Antibody variants against a Eubacterium carrier domain-containing protein

The target was a carrier domain-containing protein from Eubacterium sp., with this sequence: MDKIYDILRRIKDMEYSEETKLFSSGIMDSFDMVMLVNLLMDEYKIKVSPAHINLENFDTPKKINDYLSRRSPLPLNQV

The starting Fv had these heavy (HC) and light (LC) variable domains, each numbered sequentially: VH: EVQLQESGTELVKPGASVKISCKASGYTFTGYEIHWVKQRPEQGLEWIGYINMLSGRTKYNEKFKVKATLTADQSSSTAYMQLNSLTSEDSAVYFCKRWPILEVFTYYWGQGTTLTVSS VL: DIELTQSPSSLSASLGGKVTITCKASQDAYIYFGWYQHKPGKGPRLLIHYADRLYPGIPSRFRGSGSGRDYSFSISNLEGGDIATYYCLQLERGPTFGGGTKLEIK

The two are predicted to dock like this:
């Protein structure tokens, strides 16, 4: 969780909680989402499938943490 | 199905201002950014900026910060772009485009508004 | 802002042939890079998104590749319907577009 908050503060410097609505609230825009995914991939050394980029996985810090803790295989045609 | 309807073609004189509208329909509650793009044959496509239809938040391409003002009327689902101090360089086709916040490569485009600035 | 230098500005090729278009970005664009087709009288059509993934419904003869600053787009087995202008697009630091490549087929 601390790593996720550090990444989020780099995008938009504010206080976050586990339940802060990032995108559905309008706090973050589509460019912030692009930056978030790039930073998560770099920091966690993972690939994020475009199909997984949605509100269910990304709209709160808790959802992002839960997504990262689940193994989400990328389509084989990307390797 | 998402639909964007832009206001009609404009012919204006140098120094004037114009306000172009973009009415959105058929969209869900999420992904409320309306983006504006300028098209000229020799210049290609240029991104102007966006407005978030829910919050009113705007962002502008630095080149257009003085030229363009983006506003929205959430109750009518209509976004507006005002272009100020018009010159011949502003003659172009202007597209509004809806980008869902989490589906950034979508292609929900308006039909385009042709602006001609002539003396 | 990330500037995209698209080349060539125009191409001429034969039916059944292959063409390749490139874009160089001034900064890293990661996976938020795409390719559009634009025909007169029609809205832009997304062909490739996330640098190398086909948009649903697009034939596999269209291909994208690249990462970082260097991106390529190719069309194999060229058809008359491929006559169009093609644009690269990046979304990393606000959308910017390449200058376009006008494709003609003999």

All structures and outcomes described here were predicted by a model, and none was measured experimentally.

The first variant combined HC S55->Y with LC P95->I and was predicted to be neutral. In CDR-H2, serine had only grazed target G26, whereas tyrosine lay against S25 and G26 and hydrogen-bonded to the S25 backbone. LC I95 covered target F31 as proline had. Losses elsewhere, including the salt bridge from HC R57 to target D29, may have offset the gain. The starting design remained the parent sequence.

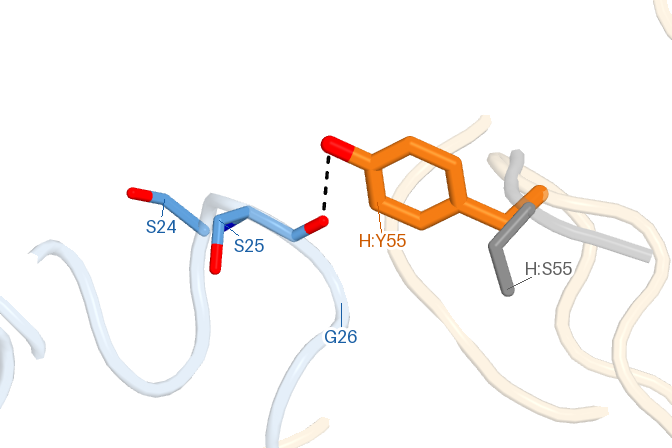
HC S55->Y is shown near target S24, S25 and G26, with the old side chain gray, the new one orange and target residues blue. Only one of the repeated predictions is pictured each time, with dashes for its possible hydrogen bonds; some don't hold up in repeat predictions, and the text doesn't count them.

LC Y32->W together with LC E92->V was predicted to strengthen binding greatly. In CDR-L1, tyrosine had rested on target V34, V37 and N38. The larger indole kept those contacts, reached M33 and I53, and hydrogen-bonded to N38. Valine gave up the hydrogen bond from LC E92 to that same asparagine and made only marginal contact. Broader coverage of a mostly hydrophobic helix face was a plausible cause, although neither mutation was tested alone. Both entered the parent sequence.

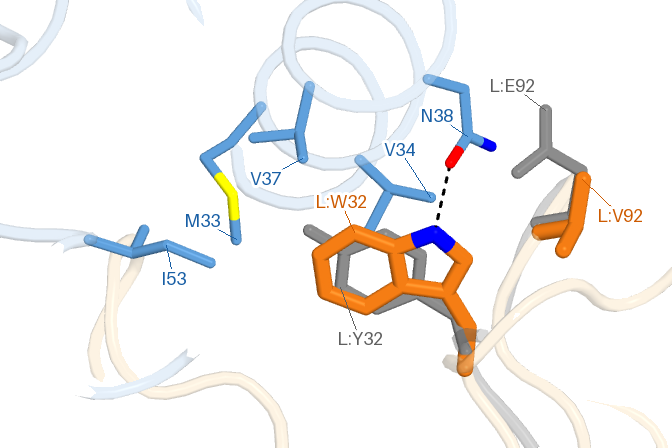
LC Y32->W and LC E92->V are shown with target M33, V34, V37, N38 and I53.

HC N52->F left predicted binding essentially unchanged. The CDR-H2 phenylalanine settled against target G26, which asparagine had hardly reached, but glycine offers a ring little surface to bury. HC R57 also lost its salt bridge to target D29. The mutation was not kept.

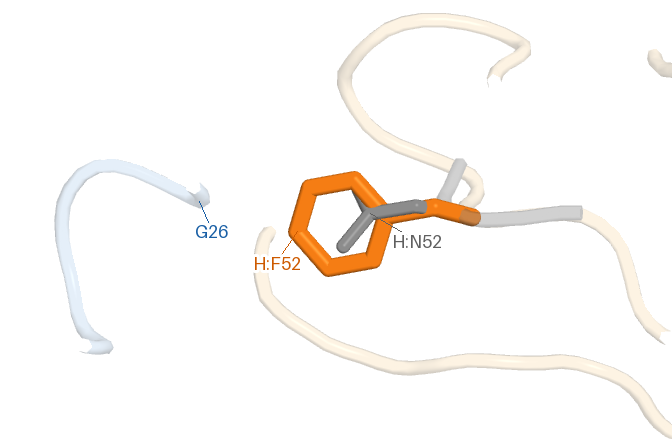
HC N52->F is shown beside target G26.

With HC R57->Y and LC Y50->D, the modelled interface deteriorated. The CDR-H2 arginine had formed salt bridges with target D29 and D32, despite lying near the positive K12, while tyrosine found no stable partner. In CDR-L2, aspartate still touched target P50 but put a charge where an aromatic ring had met the nonpolar proline. Either change could have been costly, and both were discarded.

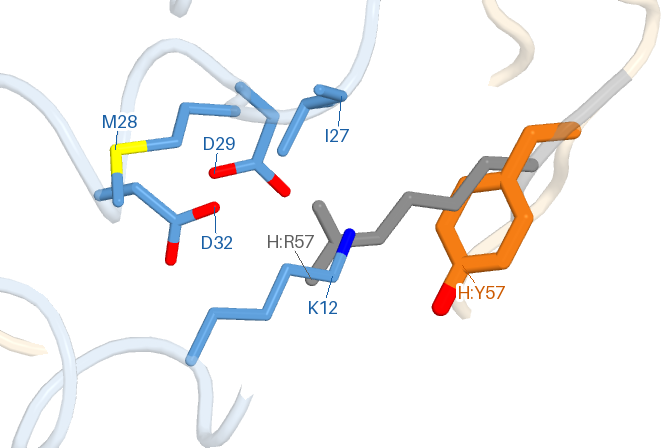
HC R57->Y is shown with target K12, I27, M28, D29 and D32.

LC I31->Y on its own was predicted to boost binding. Isoleucine had only brushed target V48 and P50. The longer tyrosine in CDR-L1 packed against both and against M41, and it hydrogen-bonded to the V48 backbone. Filling this underused hydrophobic patch appeared to outweigh the loss of packing between LC W32 and target N38. The variant became the parent sequence.

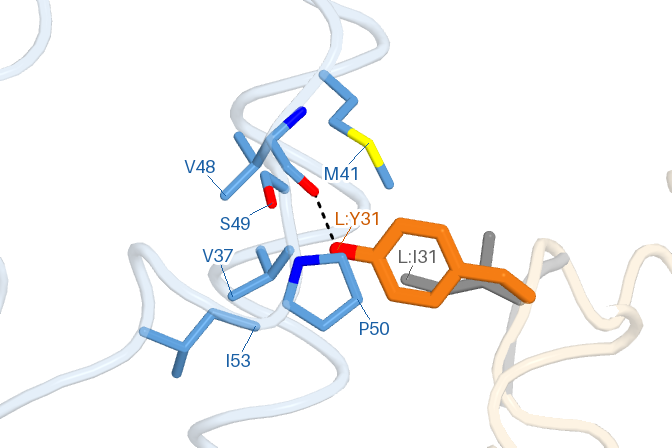
LC I31->Y is shown with target V37, M41, V48, S49, P50 and I53.

Pairing HC T106->D with LC R53->E was predicted to be neutral. HC position 106, in CDR-H3, had no persistent target contact with either side chain. Glutamate in CDR-L2 largely gave up the arginine's packing on target P50, which suggested that this contact and its positive charge mattered little. Neither mutation was retained.

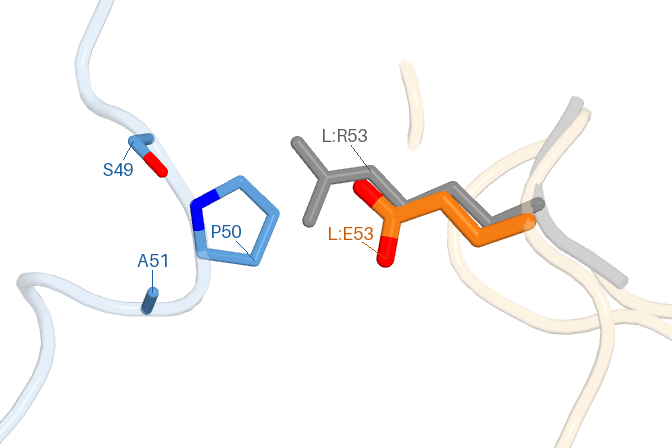
LC R53->E is shown near target S49, P50 and A51.

LC V92->A made no appreciable difference to the score. Both side chains in CDR-L3 merely skimmed target V34 and N38, so trimming the valine probably removed little useful surface. Valine stayed in the parent sequence.

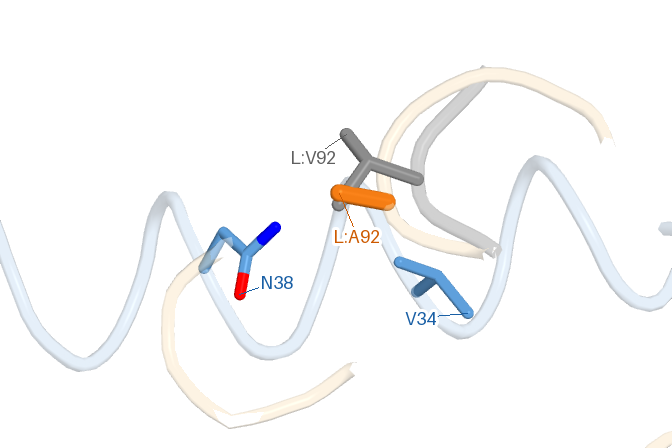
LC V92->A is shown with target V34 and N38.

The variant carrying LC Y50->M and LC R53->H was predicted to weaken binding sharply. Methionine still met target P50, though without a flat ring, and histidine lost the arginine's contact there. Nearby, LC Y30 lost its hydrogen bond and packing with target D42, and LC Y31 came away from target V48. The pair may therefore have unsettled CDR-L1 as well as CDR-L2, and it was dropped.

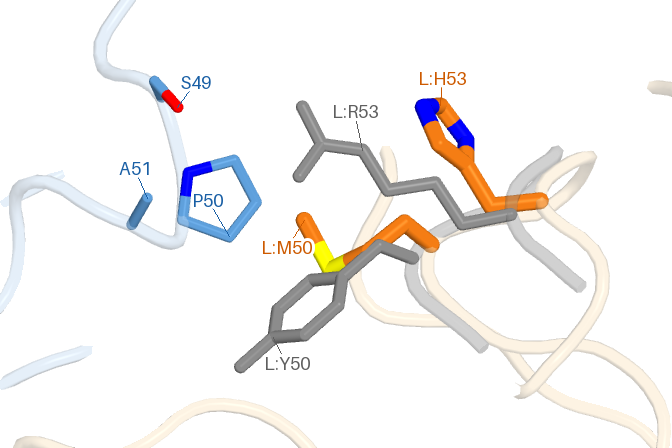
LC Y50->M and LC R53->H are shown with target S49, P50 and A51.

LC V92->L was inferior to the parent sequence by the score. Leucine engaged target V34 and N38 no more than valine had, so its own contacts did not explain the result. However, LC Y30 separated from target D42, and HC L102 from target I53. Since alanine had been tolerated, the extra bulk may have displaced neighboring residues. Leucine was rejected.

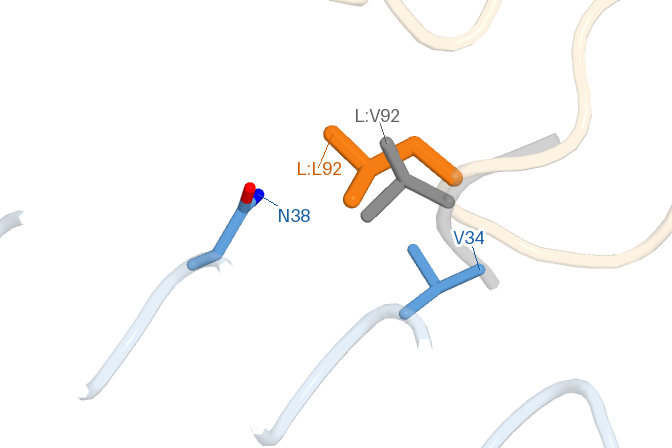
LC V92->L is shown with target V34 and N38.

For HC T30->K with HC W99->L, the prediction was neutral. Neither threonine nor lysine in CDR-H1 held a lasting target contact. In CDR-H3, tryptophan had lightly touched target S30 and F31, and leucine reached only S30. This large ring evidently contributed little, unlike what its size might suggest. The parent sequence was unchanged.

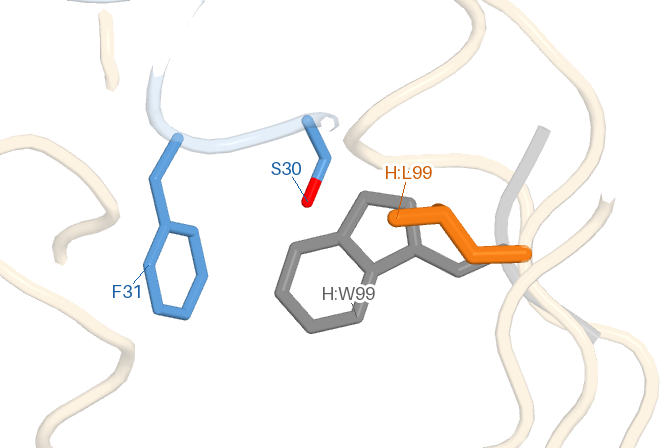
HC W99->L is shown near target S30 and F31.

HC Y32->R combined with LC Y50->F was predicted to diminish binding. The CDR-H1 position had no regular target contact before or after, and phenylalanine preserved the packing on target P50. Elsewhere, packing was lost between LC Y30 and target D42 and between HC L102 and target I53. The direct contacts could not distinguish a cost of the missing hydroxyl from an indirect effect of arginine. Both tyrosines were kept.

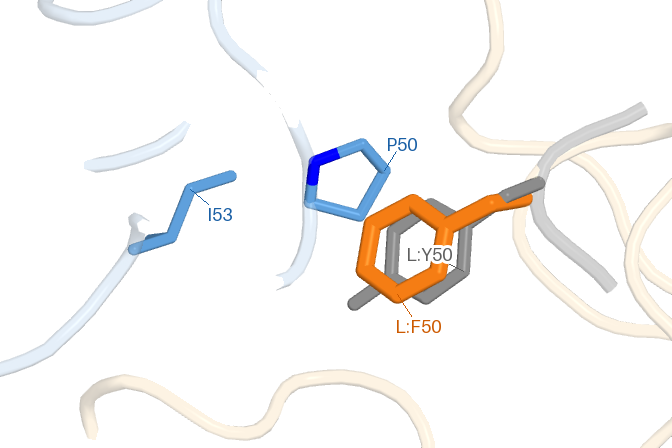
LC Y50->F is shown with target P50 and I53.

The combination of HC E33->Y and LC R93->Y was predicted to be deleterious. The CDR-H1 glutamate, although close to the negative target D29, had hydrogen-bonded to both the side chain and backbone of S30. Tyrosine exchanged these for a bond to the M28 backbone and packing on D29. In CDR-L3, LC Y93 packed on target M35, which arginine had scarcely touched. The S30 bonds may have been worth more than these gains, though several other contacts also disappeared. Neither mutation went forward.

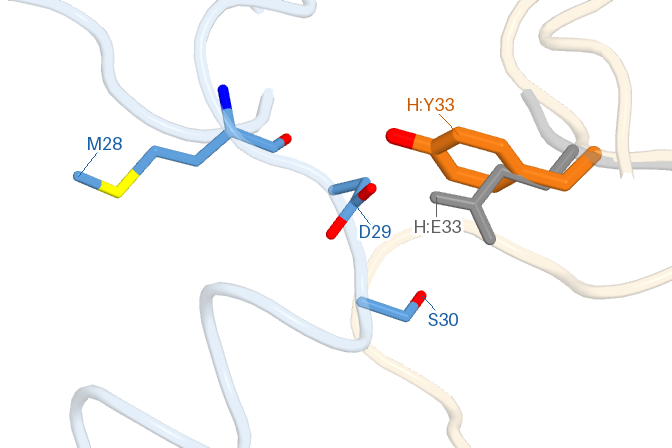
HC E33->Y is shown with target M28, D29 and S30.

With HC W99->Q and LC R93->K, the modelled interface improved. Glutamine kept only a faint contact with target S30, and lysine lost the arginine's slight contact with target M35. No new interaction explained the gain. A smaller polar residue might have suited the space beside S30, but the two effects were not separated. Both mutations joined the parent sequence.

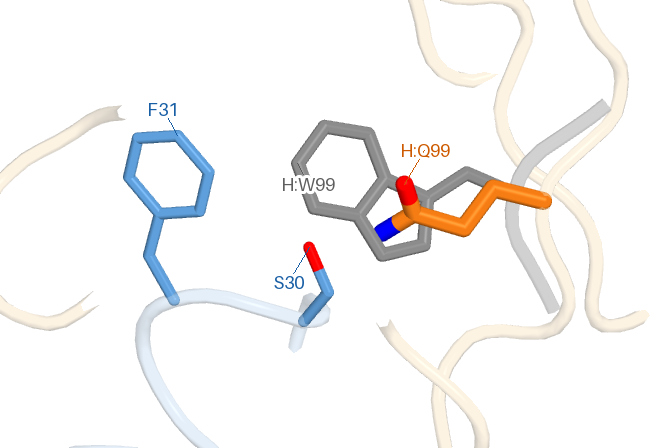
HC W99->Q is shown near target S30 and F31.

Two adjacent CDR-H3 mutations, HC L102->V and HC E103->Q, were predicted to be beneficial. Valine kept leucine's contacts with target M33, N54 and L55, while trading F23 for I53. Glutamate had lacked a stable partner, but glutamine hydrogen-bonded to the target I53 backbone, plausibly because an amide can donate to a carbonyl where a carboxylate cannot. HC Q99 and HC V104 also gained packing on target S30, suggesting a better-seated loop. The pair was carried forward.

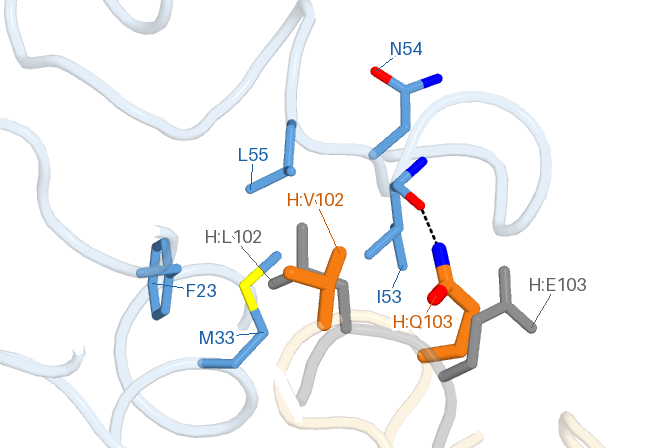
HC L102->V and HC E103->Q are shown with target F23, M33, I53, N54 and L55.

Predicted binding held roughly level with HC S55->T and LC R53->L. Threonine came lightly against target S25 and G26, where serine had no consistent contact, and leucine packed on target P50 as arginine had. Small gains elsewhere came with the loss of the hydrogen bond from LC Y30 to target D42. The parent sequence stood.

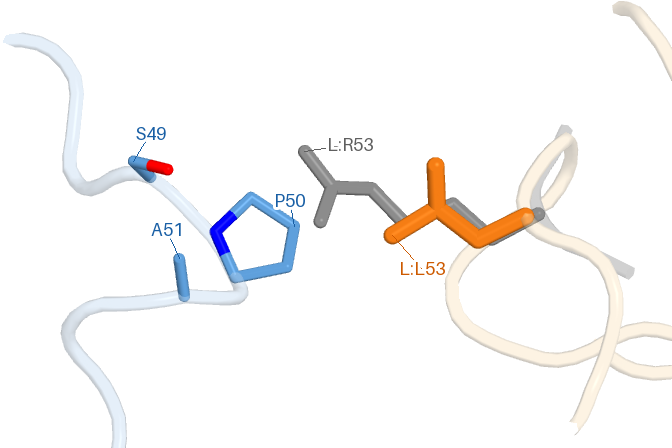
LC R53->L is shown near target S49, P50 and A51.

LC Y31->F scored about the same as the parent sequence. Phenylalanine retained packing on target M41 and I53, but lost it on V48 and P50, along with the hydrogen bond to the V48 backbone. This suggested that the ring mattered more than the hydroxyl. Tyrosine was retained.

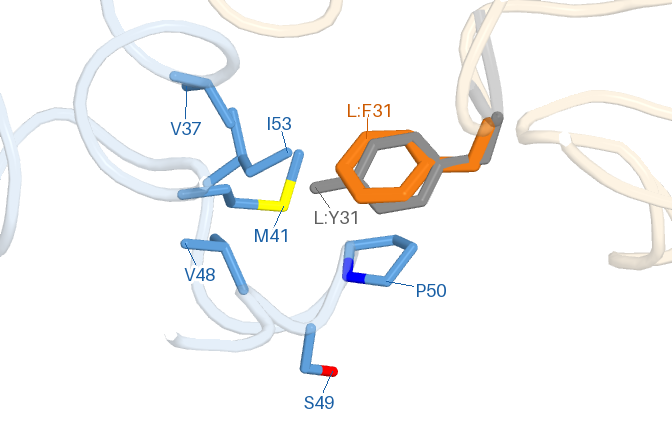
LC Y31->F is shown with target V37, M41, V48, S49, P50 and I53.

The best design carried HC W99->Q, L102->V and E103->Q, with LC I31->Y, Y32->W, E92->V and R93->K. It was far superior to the starting design by the score, and its interface was predicted with confidence. Its sequence was: VH: EVQLQESGTELVKPGASVKISCKASGYTFTGYEIHWVKQRPEQGLEWIGYINMLSGRTKYNEKFKVKATLTADQSSSTAYMQLNSLTSEDSAVYFCKRQPIVQVFTYYWGQGTTLTVSS VL: DIELTQSPSSLSASLGGKVTITCKASQDAYYWFGWYQHKPGKGPRLLIHYADRLYPGIPSRFRGSGSGRDYSFSISNLEGGDIATYYCLQLVKGPTFGGGTKLEIK

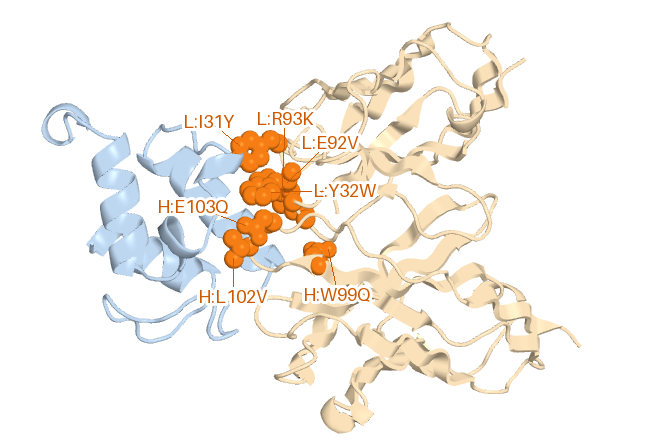
The whole final complex is shown with the target pale blue, the binder pale orange and the side chains that differ from the start as orange spheres.

Overall, the predictions favored large aromatics in CDR-L1: tryptophan at LC 32 over target V34, V37, N38 and I53, and tyrosine or phenylalanine at LC 31 against target M41 and I53. In CDR-H3, they favored compact hydrophobic HC V102 on target M33 and residues 53 to 55, paired with the amide of HC Q103 at the I53 backbone. HC Q99, introduced with LC K93, ended up hydrogen-bonded to target S30.

Several original contacts also carried the modelled interface. Target F31 was enclosed by HC H35, W47 and Y50 and LC P95. Target D29 took a hydrogen bond from HC Y50 and a salt bridge from HC K59, target S30 bonded to HC E33, and target D42 bonded to LC Y30.

The predictions argued for alanine or valine rather than leucine at LC 92, and for keeping LC Y50 on target P50, since every variant replacing it fared worse, though always with a second mutation. Replacing HC E33 or HC R57 with tyrosine was likewise disfavored in paired variants, even though the R57 salt bridges were absent from the final model. Added bulk near target S25 and G26 brought no predicted benefit.